Designing a nanobody against a ChrR-like cupin protein

A glutamate set among hydrophobic strand residues marks this site on a ChrR-like cupin domain-containing protein from Pseudomonadota. The site also takes in a leucine-rich helix and a charged C-terminal tail.

Target sequence: MRFSMNNKNTPPVLDALLIEALATASPAEAPSADASARMREQLFQRVHQPAADYLFVHSHQGDWVRLRRGISQKLLREDAQTRSFLLRMEPGSRLPPHDHALDEEALVLEGDATINGVLCHAGDYHLAPHGKPHDWLTTESGCLLFIRGAADRHAR

Starting nanobody: QVQLQESGGGLVEAGGSLRLSCLGSGLVSRLDVMGWFRQAPGKEREFVASINWRSGSTNYADSVKGRFTISRDNAKNTVYLQMSSLKPEDTAVYYCAGVGIYYPPVWGQGTQVTVSS

The two are predicted to dock like this:
Amino acid sequence: MRFSMNNKNTPPVLDALLIEALATASPAEAPSADASARMREQLFQRVHQPAADYLFVHSHQGDWVRLRRGISQKLLREDAQTRSFLLRMEPGSRLPPHDHALDEEALVLEGDATINGVLCHAGDYHLAPHGKPHDWLTTESGCLLFIRGAADRHAR
Amino acid sequence: QVQLQESGGGLVEAGGSLRLSCLGSGLVSRLDVMGWFRQAPGKEREFVASINWRSGSTNYADSVKGRFTISRDNAKNTVYLQMSSLKPEDTAVYYCAGVGIYYPPVWGQGTQVTVSS
């Protein structure tokens, strides 16, 4: 029963989604993403200040970078271990199961998000333990999430 | 930001072999999947092969299965494409690309592979 329901010969859903994102990216989209990436890199340098300094990012500040269709990110801060960002998801978009180098926190700021099968709305919080894949994150009406997690997904 | 640089392209006879390299620099650890796409003159860019940076899991286009092998060297931030049994229809510009669940697509500038009959 579990073997037939869990087809391990299928490529990981995360990889398939990311390959499709690469396949659908075009030169026209790439210039827009490149411009946003350059501005985001400038913010990274400023945000790496020691935690002793106060940091403010007002809601109208910061750059939204499209990660892929229906999903955009605004970095708020980052240091050597963790980063905090906003994730804006359009209606019907999905974030596939994936692993984390550290626990990943998600707080719903607007809209709805079904996280690991649990429906969440503004004010609801979820912690994804590191080292354990979790189920899809989906949204029906769109959502804005605050996320805090590892700065480097692959550094160990 | 991540930057990708391909190398290893060139002219090779049909049936021959060639190894492409893609060197990543910058925040390469933000990528989850890296891979190769190619574009022949007058055709759309097509997927060739991909590798998950962490797990090593690979995927291939049907047209290259059994002939091409993608691999990685995490210590060198490099992805390789070993191409064997090359055919004239493999002639294209080969692009290295990468993407992460929280990192947008990034592309190299491409390297020309020409397979003569």

Every structure and outcome here is a prediction, with no measured affinity behind it. Residues are numbered sequentially along each chain, not by an antibody scheme. Each variant is made from, and compared with, the best design so far. Substituted residues belong to the binder, and the residues they touch belong to the target.

Variant 1. What happens with Asn52 to Ser in CDR2 plus Gly100 to Val in CDR3? Asn52 hydrogen-bonds to Asp15 on the target helix, while Gly100 grazes Leu18 and Arg68. Result: The variant ranks far worse, with no reliable binding pose. Serine may fall short of Asp15, or valine may crowd the loop, but the two effects cannot be separated.

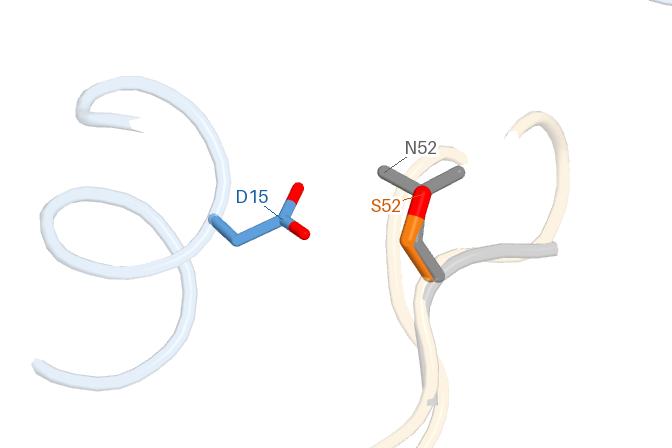
Asn52 to Ser beside target Asp15, overlaid on the earlier design's pose, with the old side chain gray, the new one orange and the target blue. Dashes in these pictures mark polar contacts in a single prediction; only those that persist from model to model count as bonds in the text.

Variant 2. How does Ile101 to Pro fare? This CDR3 isoleucine nestles among Leu14, Leu95, Pro96, His98 and Arg153, and its backbone hydrogen-bonds to Arg68. Result: Proline is predicted to be very harmful, and the binder's placement becomes uncertain. Its ring probably distorts the backbone while filling less of the pocket.

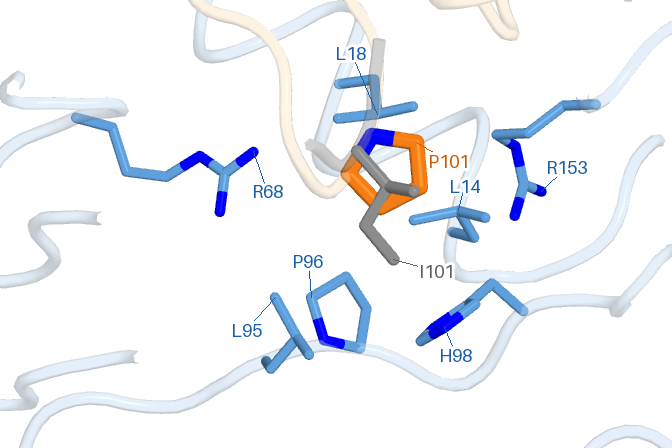
Ile101 to Pro among target Leu14, Arg68, Leu95, Pro96 and His98.

Variant 3. What does Arg54 to Leu do? In CDR2, Arg54 forms a salt bridge with Asp99 and rests against His154, close to the like charge of Arg156. Result: The ranking hardly moves, and arginine stays. Leucine only brushes Arg156, so relief from repulsion may offset the lost contacts.

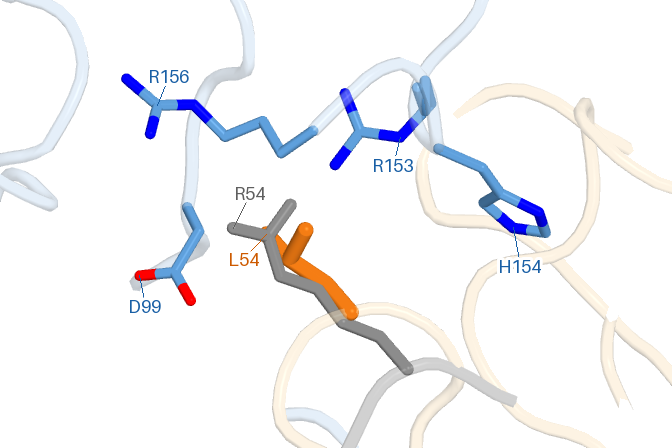
Arg54 to Leu near target Asp99, His154 and Arg156.

Variant 4. What about Arg54 to Lys, a different positive side chain beside Asp99, His154 and Arg156? Result: It is predicted to be harmless but no better, and is not kept. Lysine retains the salt bridge and His154 contact, while binder Ser29 and Arg30 gain contacts with the target's tail. The exact form of the charge seems unimportant.

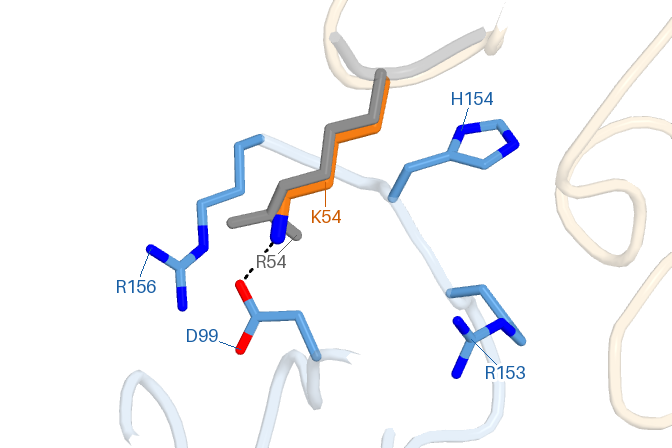
Arg54 to Lys near target Asp99, His154 and Arg156.

Variant 5. What follows from Asn59 to Ser, where CDR2 lies against Pro11? Result: The variant ranks about the same and is set aside. Serine gives up Pro11 and skims Ile19, while binder Arg45 picks up target Pro27. The asparagine's contact appears to contribute little.

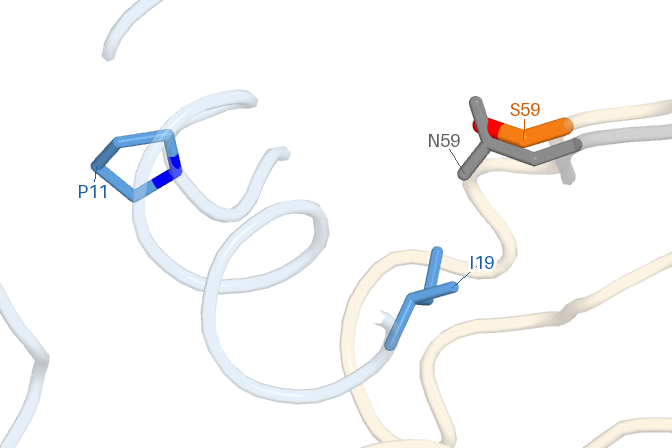
Asn59 to Ser with target Pro11 and Ile19.

Variant 6. How does the design respond to Val33 to Ala? This CDR1 valine leans on Asp15 and Leu18 of the helix. Result: Alanine is predicted to be harmless, with no gain, so valine remains. The smaller residue touches Leu14 and Leu18. Binder Gly100 gains a backbone hydrogen bond to target Arg68, perhaps balancing contacts lost with Arg153 and His154 in the tail.

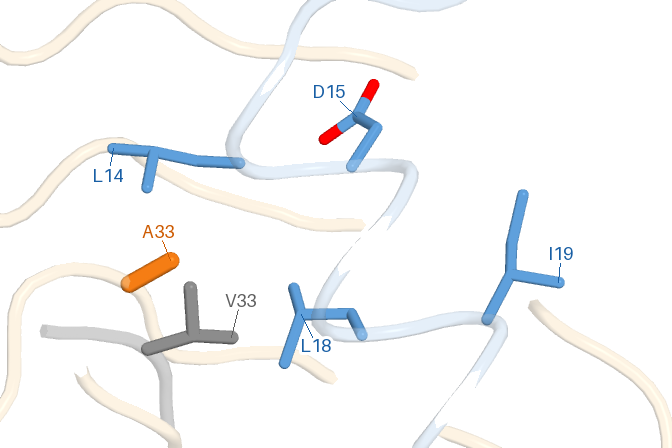
Val33 to Ala beside target Leu14, Asp15, Leu18 and Ile19.

Variant 7. What is the effect of Gly100 to Asn, at a position in faint contact with Leu18 and Arg68? Result: It ranks far worse, and no dependable pose emerges. Glycine may be needed because space is tight or because the loop takes a turn that other residues resist.

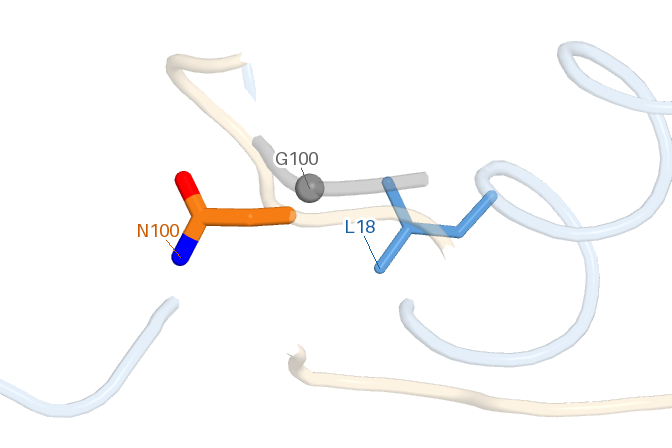
Gly100 to Asn next to target Leu18.

Variant 8. What comes of Arg30 to Val together with Gly98 to Trp? Arg30 in CDR1 forms a salt bridge with Glu78 and hydrogen-bonds to the Ala151 backbone, near the positive Arg83. Gly98 in CDR3 just reaches Leu22. Result: The pair is predicted to be harmful, leaving the pose unresolved. Lost polar contacts, crowding by tryptophan or both could be responsible.

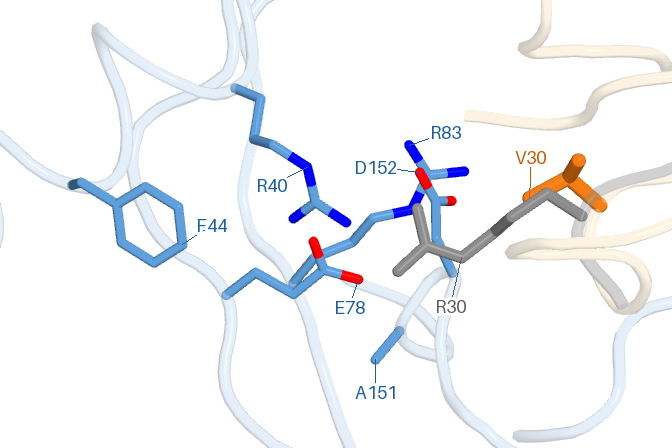
Arg30 to Val near target Glu78, Arg83 and Ala151.

Variant 9. How does Ser50 to Val rank, where CDR2 meets Ile19 of the helix? Result: It is about level with the best design so far, which keeps serine. Valine also touches Ile19. Binder Ser57 gains a hydrogen bond to target Asp15 and binder Asp32 loses one to His154, possibly an even trade.

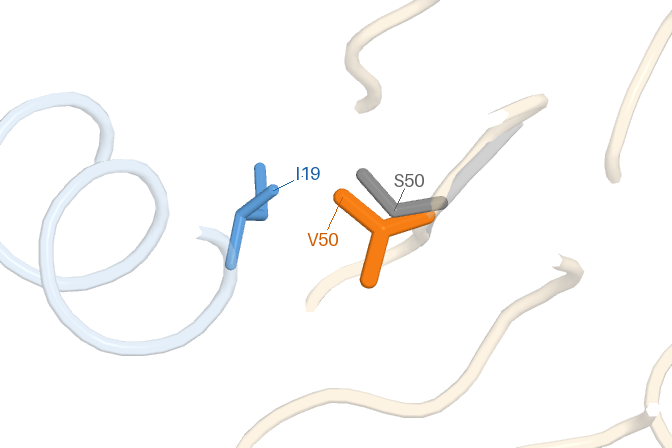
Ser50 to Val against target Ile19.

Variant 10. What does Gly100 to Ser do where the glycine skirts Leu18 and Arg68? Result: Serine ranks worse, without a trustworthy pose. The penalty is smaller than with asparagine, which suggests a cramped spot where even a small side chain has a cost.

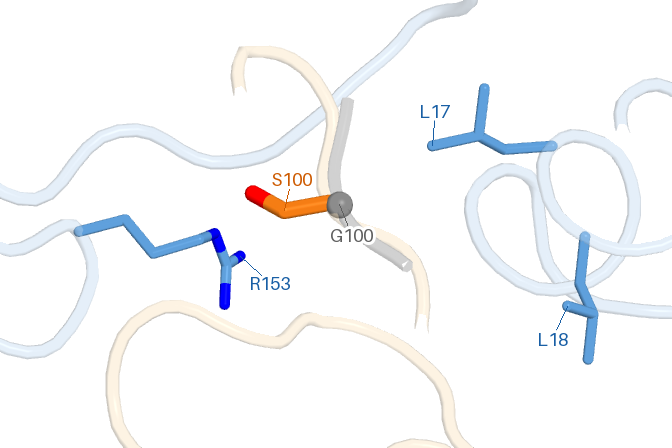
Gly100 to Ser near target Leu17, Leu18 and Arg153.

Variant 11. What happens with Ser50 to Met plus Tyr102 to Ala? Ser50 touches Ile19. Tyr102 in CDR3 sits among Leu67, Phe85, Leu87 and Leu95 and hydrogen-bonds to Glu104, the strand glutamate. Result: Together they are predicted to be very harmful, and the binder cannot be placed with confidence. Emptying the tyrosine's pocket is a plausible cause, though methionine may contribute.

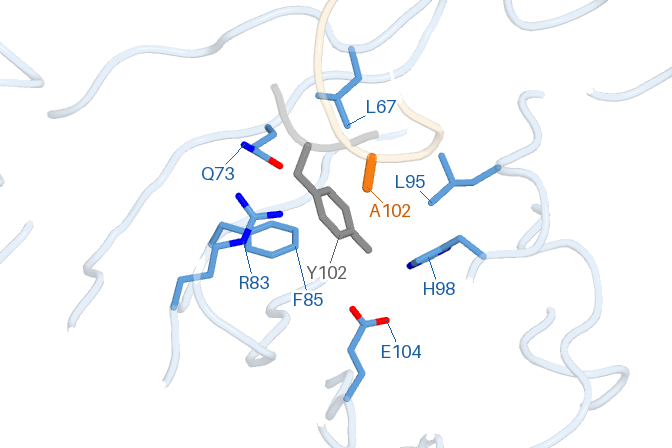
Tyr102 to Ala among target Leu67, Phe85, Leu95 and Glu104.

Variant 12. What happens with Asn59 to Met plus Val99 to Thr? Asn59 touches Pro11, and Val99 in CDR3 lies across Leu18 and Leu22. Result: The pair ranks better, and both are carried forward. Methionine reaches Ala16 as well as Pro11, threonine keeps both leucines, and binder Val33 adds target Ile19. Broader nonpolar contact with the helix may explain the gain, but neither substitution can be credited alone.

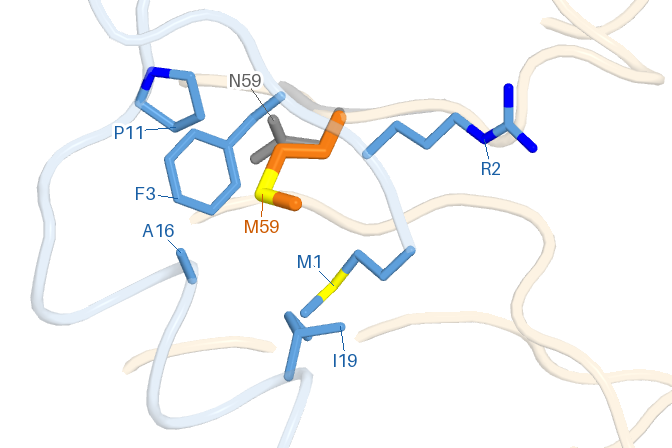
Asn59 to Met near target Phe3, Pro11, Ala16 and Ile19.

Variant 13. How does Thr99 to Lys fare, replacing the threonine that rests on Leu18 and Leu22? Result: Lysine ranks far worse and yields no convincing pose. A long, charged side chain probably cannot settle on a hydrophobic patch that accepts compact valine or threonine.

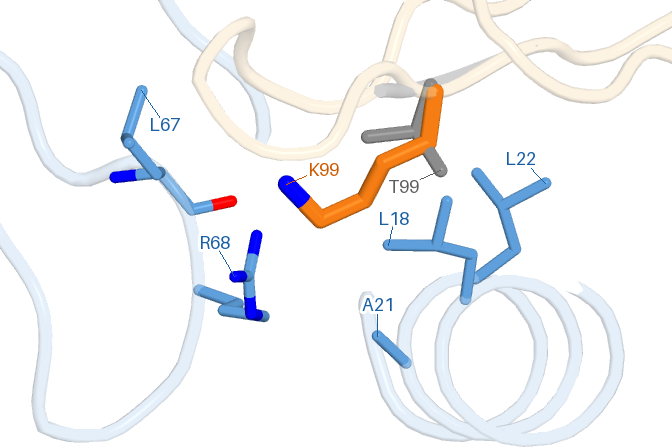
Thr99 to Lys, overlaid on the earlier design's pose, near target Leu18, Leu22 and Arg68.

Variant 14. What about Val33 to Leu, with the valine now touching Asp15, Leu18 and Ile19? Result: Leucine is predicted to be helpful and is kept. It meets the same residues, while binder Ser29 gains a backbone hydrogen bond with target Arg153 and binder Asp32 leaves Leu18. Leucine may fit the helix more snugly, but since alanine matches valine, size alone is not the explanation.

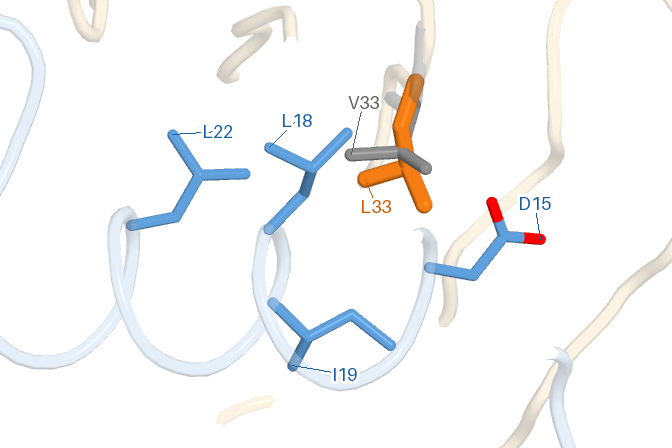
Val33 to Leu beside target Asp15, Leu18, Ile19 and Leu22.

Variant 15. What does Arg54 to Gly do? In the best design so far, Arg54 hydrogen-bonds to the Arg153 backbone and no longer pairs with Asp99. Result: The variant ranks better and is adopted. Glycine only grazes His154, and binder Ser29 loses its hydrogen bond to target Asp152, so the contacts do not explain the gain. Since leucine and lysine make no difference in the starting design, glycine's backbone freedom may be what counts.

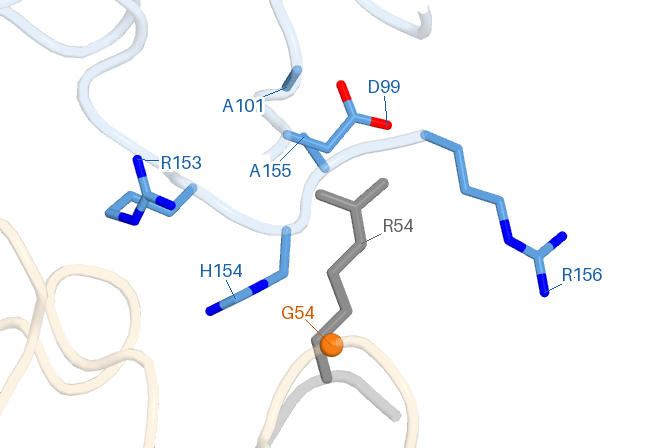
Arg54 to Gly near target Asp99, Arg153, His154 and Arg156.

Variant 16. What comes of Ile101 to Lys with Tyr102 to Trp? Ile101 contacts Leu14, Leu95, Pro96 and His98. Tyr102 now lies against Phe85, Leu87 and Ile147, still bonded to Glu104. Result: This variant ranks far worse and is dropped. Lysine hydrogen-bonds to His98 but loses Leu14 and Pro96, while tryptophan keeps a Glu104 hydrogen bond and much of the packing. Binder Leu31 and Asp62 also lose hydrogen bonds. Burying a charge or fitting a larger ring may cost more than the contacts repay.

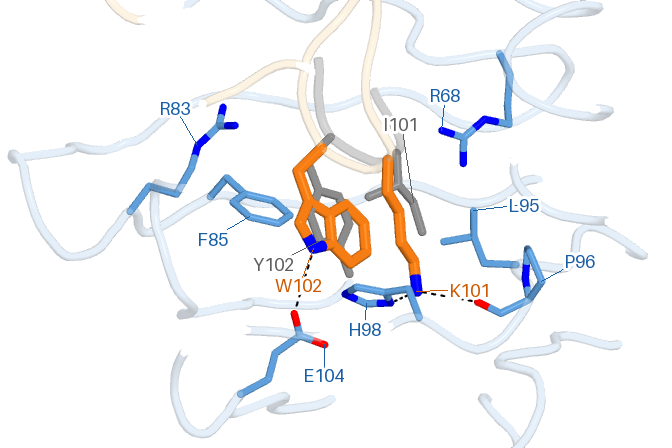
Ile101 to Lys and Tyr102 to Trp among target Phe85, Leu95, His98 and Glu104.

The best design overall is variant 15, which carries Val33 to Leu, Arg54 to Gly, Asn59 to Met and Val99 to Thr. It ranks far better than the start, and its interface is predicted with confidence.

Final sequence: QVQLQESGGGLVEAGGSLRLSCLGSGLVSRLDLMGWFRQAPGKEREFVASINWGSGSTMYADSVKGRFTISRDNAKNTVYLQMSSLKPEDTAVYYCAGTGIYYPPVWGQGTQVTVSS

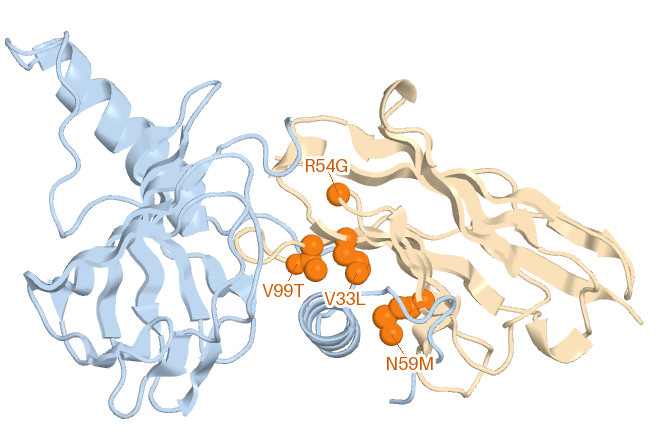
The final complex, with the target pale blue, the binder pale orange and the side chains that differ from the start as orange spheres.

What does this target want from a binder? The predictions favor a CDR3 with glycine at 100, hydrophobic isoleucine at 101 and tyrosine at 102, whose ring fills a nonpolar pocket while its hydroxyl can reach target Glu104. Along the target helix, Leu18, Ile19 and Leu22 suit uncharged partners: binder Leu33, a compact residue at 99, and framework Phe37, Phe47 and Trp107. Binder Met59, favored in combination with Thr99, ends up against target Phe3 and Ile19.

The favored design also keeps binder Arg30, Asp32 and Asn52 paired with target Glu78, Arg153 and Asp15 respectively, though none is tested alone. At binder position 54, glycine is preferred and no charge seems necessary. The predictions argue against a side chain at 100, proline at 101 and lysine at 99. They also discourage replacing Tyr102, though that evidence comes only from paired substitutions.